Q: What is the target, and where does the binder sit?

A: The target is a VRR-NUC domain-containing protein. The binder, a nanobody, sits on a site where helices, strands and loops present both nonpolar and charged side chains.

Q: These are the starting sequences.

Target: MERERDIEKYLKAQVEEMGGLFMKFVSPGNDGVPDRIAIMPGGHVWFVELKTSKGRTTAIQEWQIEQLKKRDVPAIVVKGMIGARVFIETLRDEQDGLL

Nanobody: AVQLQASGGGFVQPGGSLRLSCAASGFTFEDYAMGWFRQAPGKEREFVSYIESYSGSTYYEDSVKGRFTISRDNSKNTVYLQMNSLRAEDTATYYCAANFPGYSWYREDRYKYWGQGTQVTVSS

Modelled complex:
Amino acid sequence: MERERDIEKYLKAQVEEMGGLFMKFVSPGNDGVPDRIAIMPGGHVWFVELKTSKGRTTAIQEWQIEQLKKRDVPAIVVKGMIGARVFIETLRDEQDGLL
Amino acid sequence: AVQLQASGGGFVQPGGSLRLSCAASGFTFEDYAMGWFRQAPGKEREFVSYIESYSGSTYYEDSVKGRFTISRDNSKNTVYLQMNSLRAEDTATYYCAANFPGYSWYREDRYKYWGQGTQVTVSS
Repeated sequence: MERERDIEKYLKAQVEEMGGLFMKFVSPGNDGVPDRIAIMPGGHVWFVELKTSKGRTTAIQEWQIEQLKKRDVPAIVVKGMIGARVFIETLRDEQDGLL
Repeated sequence: AVQLQASGGGFVQPGGSLRLSCAASGFTFEDYAMGWFRQAPGKEREFVSYIESYSGSTYYEDSVKGRFTISRDNSKNTVYLQMNSLRAEDTATYYCAANFPGYSWYREDRYKYWGQGTQVTVSS
């Protein structure tokens, strides 16, 4: 059974192994903001909304992600363990200069 | 191996329509946002359209708004571009590309996988 805490544990471990920080993010009064931040070496910051494979984003979460992207700030919904592995691969590519 | 195979291009008169398809394999298609870019001879490649992986939110370059519609079918690993009311200035090679859904749609340098393109020619 896929659980959000297992996905988070994987993400945190992988981000830290790469020299980054994986933290909770809270912005009081701003509904729907992504609930995690990945801060990577080189000053690359990602906002992350974490979901299980069956999880759905709300309209306000999608709006917040759009606002971040409009300002050229990476913001992603990470869905399930498969989504998490794809995200980590992207972070590795970014760190290696392949992006 | 990852492949993005674009098809559906061709020769069409102004005011005509074409539907482009881009079939994907070798990656988890549903986790990637998809985009279309185009390049006319002697010009830089430019953004055309984008569709998000989960939300299905769409974005269009201003000159194609209202004429082009992007869509995706995750069961077929395919993204589409319906092009209506075609004009001579739409003549270009059209490329589909896959972006991890966290990057902004207009960041061409953040698209990980690229198709080889399909030619669209709009002429009298």

How should I read the comparisons?

A: Structures and binding effects alike are model predictions, so experiments might show something different. Each candidate is made from the incumbent, the best design so far, and compared with it. Numbering runs sequentially along each chain, without an antibody scheme.

Q: What does W105Y do in the binder's CDR3 loop?

A: Predicted binding is far weaker. The tryptophan lies against the target's helical K69 and K70, whereas with tyrosine the binder cannot be placed reliably. The broad indole may cover the lysines' hydrocarbon stems better, though there are no dependable new contacts to compare.

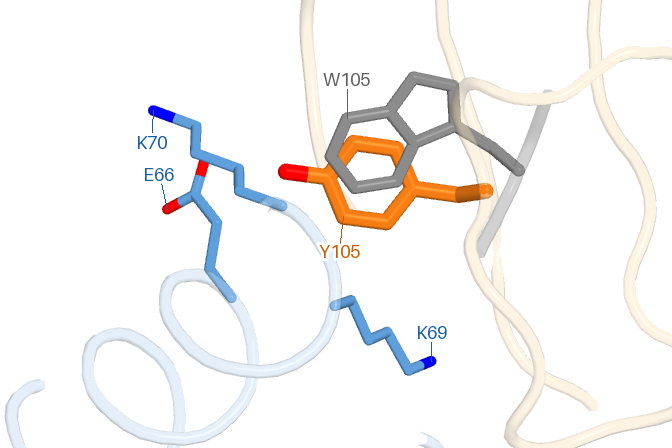
W105Y near target E66, K69 and K70, with the old side chain gray, the new one orange and target residues blue. In every panel, a dashed line is a polar contact in that particular model; the text follows the consensus of the predictions, so the two can differ.

Q: And D31K, in CDR1?

A: This candidate ranks lower. The aspartate only grazes target I82, G83 and V86, while lysine forms salt bridges with target E89 and D93. However, the binder shifts, and despite some new contacts, its S104 loses a hydrogen bond to the target's K69 backbone. The rearrangement may cost more than the bridges return.

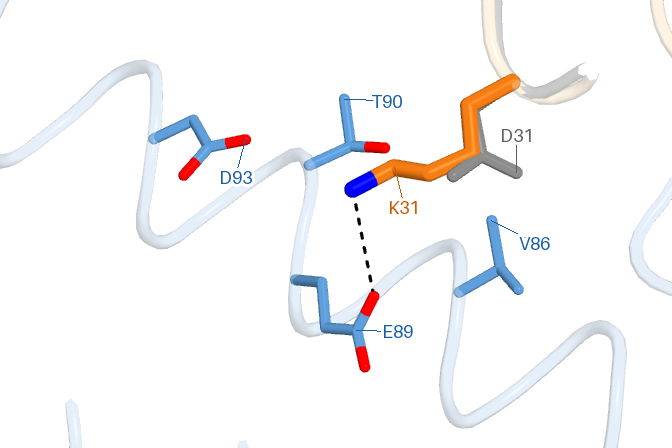
D31K near target V86, E89, T90 and D93, with the old binder laid onto the new pose.

Q: How does P101Y fare in CDR3?

A: It is expected to be a much weaker binder. Proline rests on I76 in a target strand, and the replacement leaves no trustworthy bound arrangement. Proline's compact ring may shape the loop while fitting a space too tight for tyrosine.

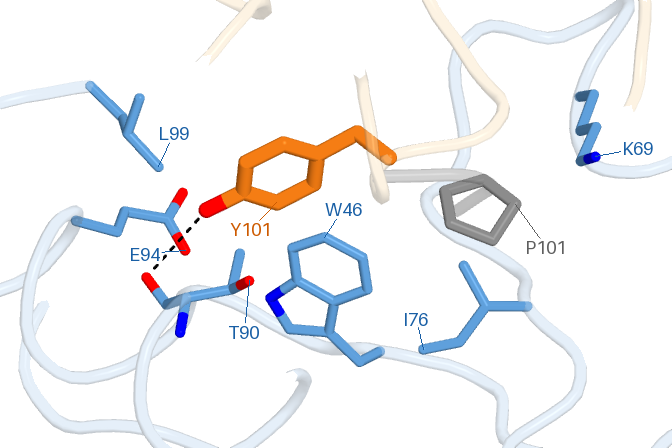
P101Y with target residues including W46, I76 and T90.

Q: What about S104G, further along that loop?

A: It ranks far lower. Serine hydrogen-bonds to the backbone of target K69, and with glycine the binder's placement becomes uncertain. Losing the hydroxyl and loosening the loop could both contribute.

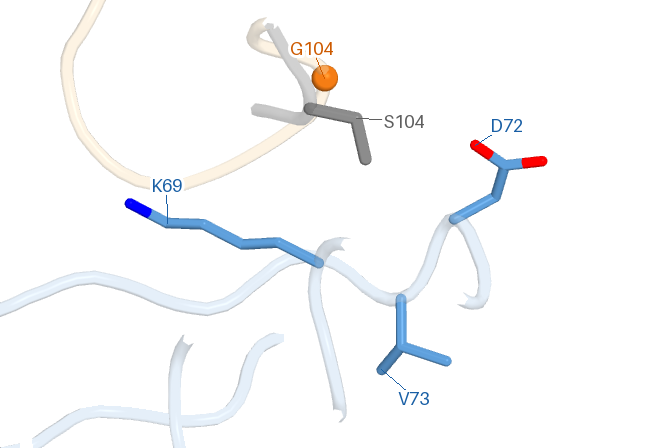
S104G beside target K69, D72 and V73.

Q: What happens with Y32F in CDR1?

A: Predicted binding is about the same, so the incumbent stays. Tyrosine leans on target V86, which phenylalanine only brushes. The hydroxyl seems to add little.

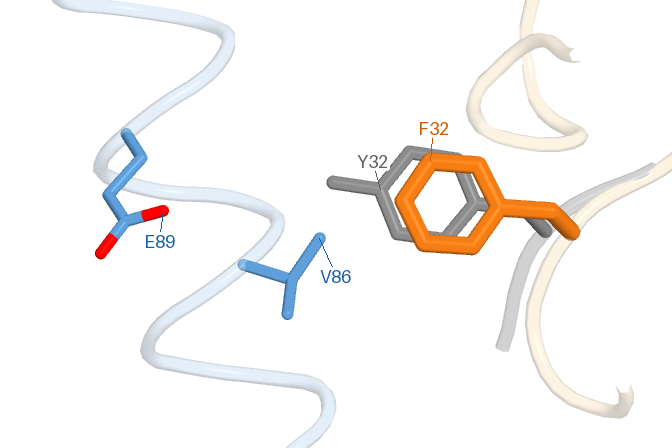
Y32F beside target V86 and E89.

Q: And Y32V at the same position?

A: Again the rank is essentially unchanged, and tyrosine is kept. Valine makes no lasting contact with the target, which suggests that the ring's contact with target V86 is dispensable.

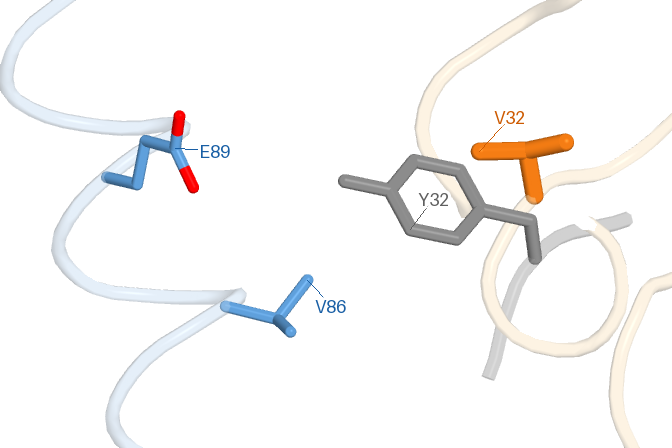
Y32V with target V86 and E89.

Q: What does W105Q do in CDR3?

A: It gives weaker predicted binding. Where tryptophan covers target K69 and K70, glutamine just skims E66 and K69. The binder also moves, and its K112 loses a salt bridge to target D93. A small polar amide is probably a poor substitute for the flat ring surface.

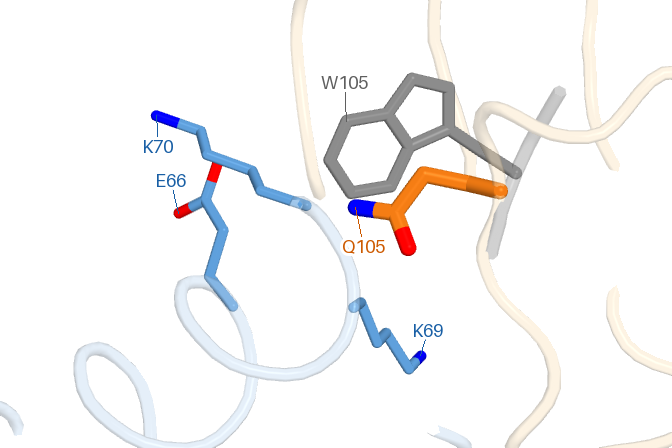
W105Q alongside target E66, K69 and K70.

Q: How about Y50W in CDR2?

A: This candidate ranks higher and becomes the incumbent. Tyrosine's hydrogen bond to target K69 disappears, and tryptophan hardly meets that lysine. Elsewhere, binder F100 gains contact with target D93, and binder P101 with target T90. The benefit may be indirect, with the larger ring helping to seat CDR3.

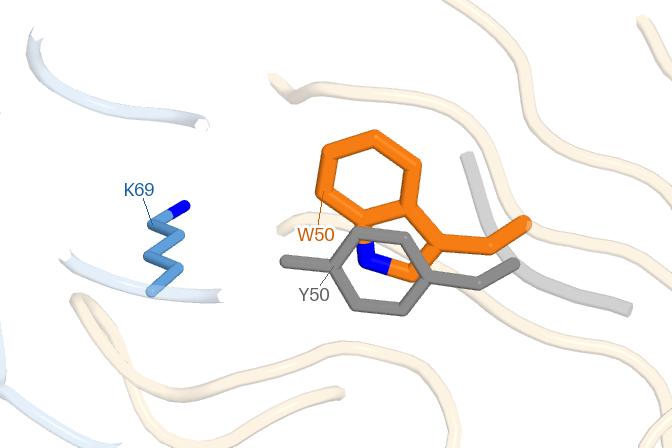
Y50W next to target K69.

Q: With Y50W in place, what does W105H do?

A: Predicted binding is weaker. In this incumbent, tryptophan spans target E66, K69 and K70, but histidine makes only glancing contact with E66. Binder P101 also leaves target T90. Tyrosine, glutamine and histidine all fall short, suggesting that the indole's size matters beyond simply having a ring.

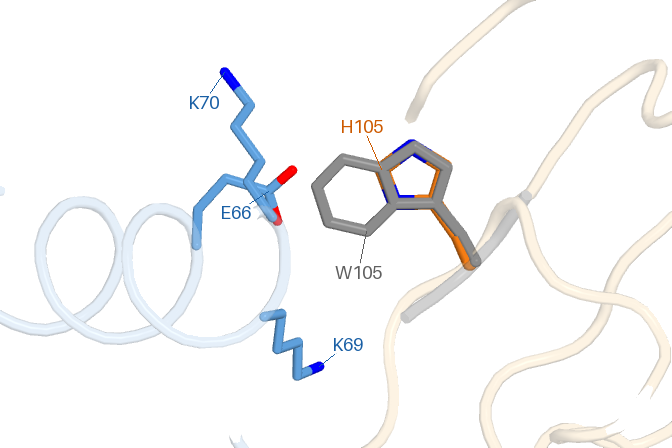
W105H near target E66, K69 and K70.

Q: What comes of S57Y in CDR2?

A: It ranks lower. Serine lightly touches target E62, while tyrosine finds no steady partner. Binder F100 trades target D93 and L99 for T90, which binder P101 no longer reaches. The added bulk appears to disturb packing elsewhere without supplying any of its own.

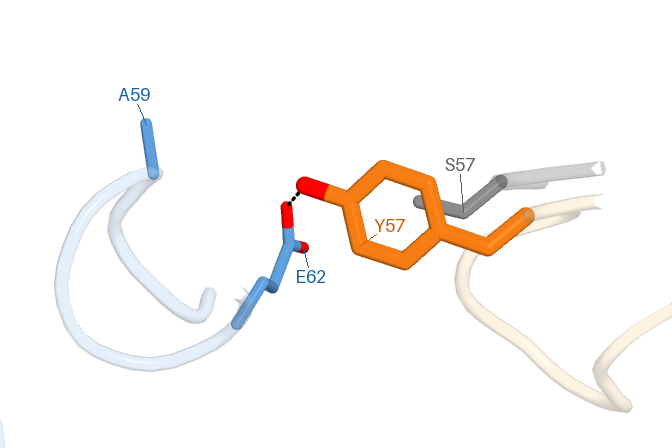
S57Y near target A59 and E62.

Q: And Y103W in CDR3?

A: It ranks about level with the incumbent and is not carried forward. Both rings nestle against target W46, P74 and L99, but tryptophan lacks tyrosine's hydrogen bond to target E94. Covering this nonpolar patch seems to matter more than that bond.

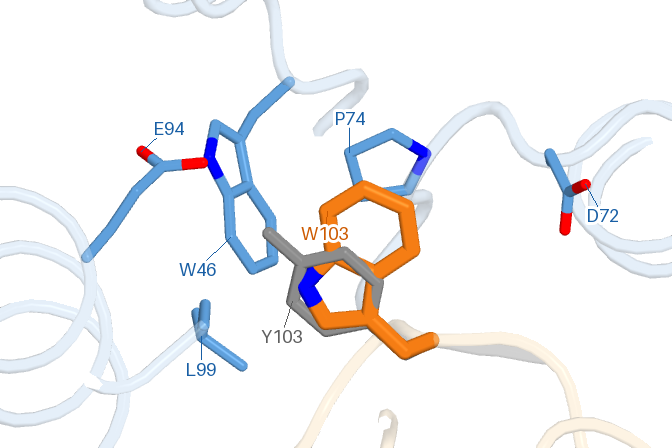
Y103W among target W46, D72, P74, E94 and L99.

Q: What about the neighbouring replacement, G102F?

A: This is expected to be a weaker binder. Phenylalanine keeps glycine's backbone hydrogen bond to target A75 and adds contacts with target residues including W46, I76, F87 and L91. Yet the binder repositions, breaking the salt bridge from its E52 to target K69 and parting its F100 from target L99. Making room for the ring apparently outweighs the extra packing.

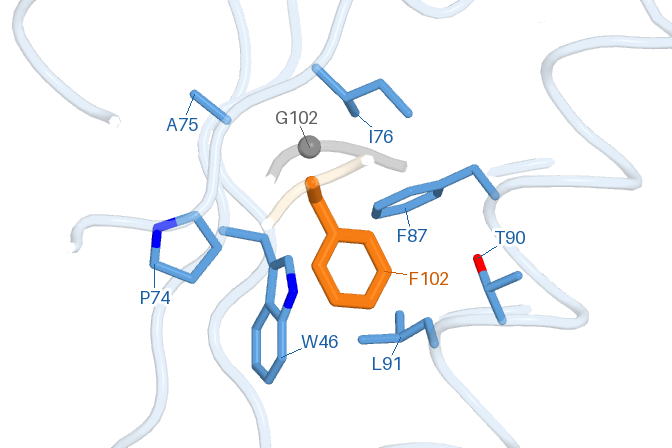
G102F with target residues including W46, A75, I76, F87 and L91.

Q: How does Y54P fare in CDR2?

A: Binding is predicted to be weaker. Tyrosine lies across target strand residues V77 and K79, whereas proline holds no regular contact. Binder K112 also loses its salt bridge to target E89. Proline removes the aromatic surface and may bend the loop too.

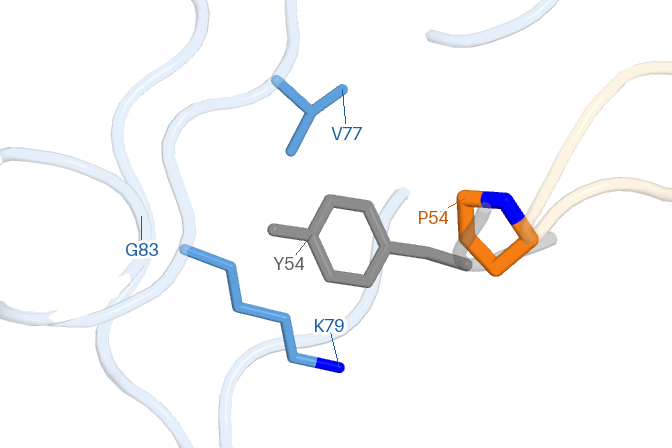
Y54P beside target V77, K79 and G83.

Q: What does Y103L do in CDR3?

A: Predicted binding is stronger, and Y103L joins Y50W in the incumbent. Leucine retains the contacts with target W46, P74 and L99 without the hydrogen bond to E94, while binder Y54 picks up target T57. Since tryptophan covers the same patch with no gain, a smaller nonpolar side chain may simply fit more comfortably.

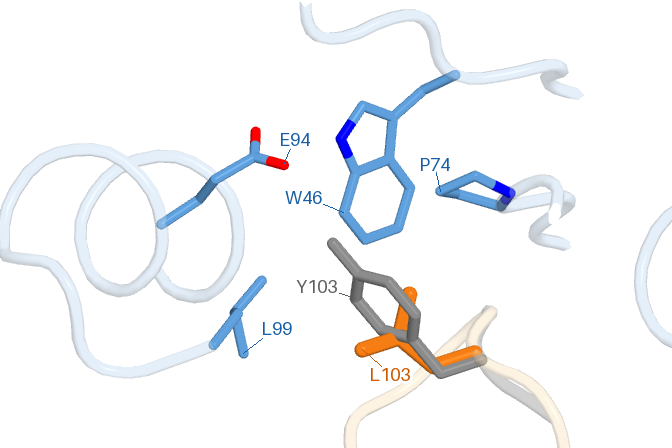
Y103L among target W46, P74, E94 and L99.

Q: And F100R in the same loop?

A: That candidate ranks far lower. Phenylalanine sits against target D93 and L99; arginine instead contacts and hydrogen-bonds to T90. Binder Y54 loses target T57 and V77, and binder P101 loses target V86. Despite the acidic residues nearby, arginine forms no salt bridge, so it probably gives up nonpolar packing for little return.

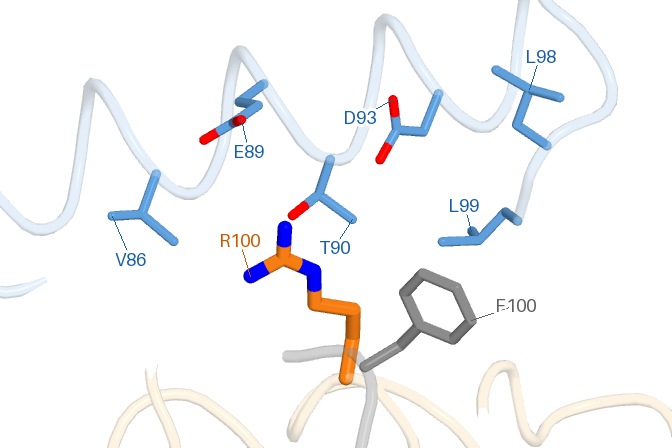
F100R with target residues including T90, D93, L98 and L99.

Q: What is the effect of R110Y, also in CDR3?

A: The result is expected to be a stronger binder and takes over as incumbent. Arginine's salt bridge to target D72 gives way to a hydrogen bond and packing against the same loop residue. Binder T28, Y54 and S55 gain contact with target I82, K79 and E62 respectively, though other contacts go, including binder S104's hydrogen bond to D72. The gain could come from the ring itself or from this wider adjustment.

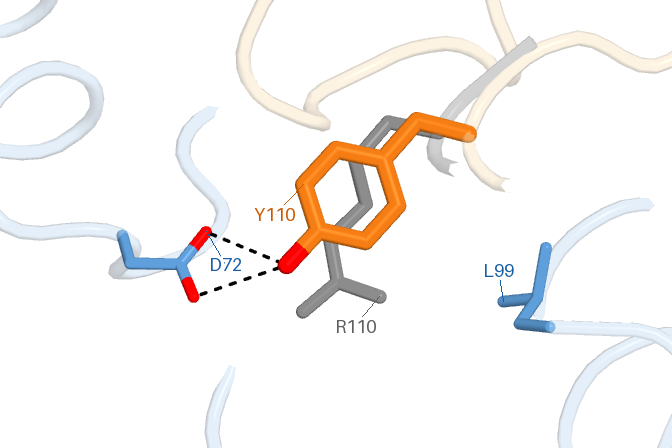
R110Y beside target D72 and L99.

Q: How about G102S in that loop?

A: Predicted binding is much weaker, and the incumbent stands. Glycine pairs its backbone with that of target A75, but serine yields no credible docked structure. With phenylalanine also ranking lower, this position may need glycine's small size or backbone freedom. The contacts do not explain why serine costs so much.

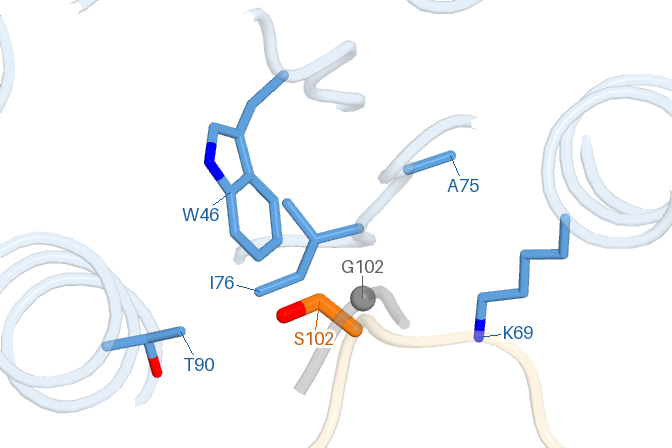
G102S near target W46, K69, A75, I76 and T90.

Q: Which design ranks highest overall?

A: Y50W/Y103L/R110Y, which ranks far higher than the start and has a confidently predicted interface.

Its sequence is: AVQLQASGGGFVQPGGSLRLSCAASGFTFEDYAMGWFRQAPGKEREFVSWIESYSGSTYYEDSVKGRFTISRDNSKNTVYLQMNSLRAEDTATYYCAANFPGLSWYREDYYKYWGQGTQVTVSS

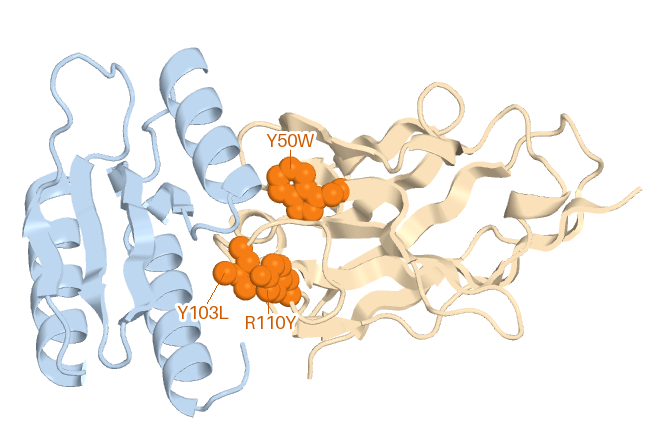
The whole final complex, with the target pale blue, the binder pale orange and the Y50W/Y103L/R110Y side chains as orange spheres.

Q: What does this target want from a binder?

A: The predictions favor a closely fitted CDR3. Binder F100 lays a nonpolar ring against target D93, L98 and L99, and the compact P101 meets target I76, V86 and T90. Binder G102 and S104 hydrogen-bond to the target backbone at A75 and K69, while the broad indole of binder W105 covers target K69 and K70.

Around that core, they favor leucine at binder position 103 for the nonpolar patch, tyrosine at 110 against target D72, tyrosine at 54 against target K79, and tryptophan at 50. Binder position 32 is tolerant. Salt bridges from binder E52 to target K69 and from binder K112 to target E89 and D93 remain, though no candidate isolates their value.

The predictions disfavor smaller side chains at binder position 105, replacing glycine at 102, tyrosine at 57 or 101, glycine at 104, proline at 54, and positive charge at 31 or 100. A new salt bridge or extra packing seems a poor trade when it unseats the contacts around it.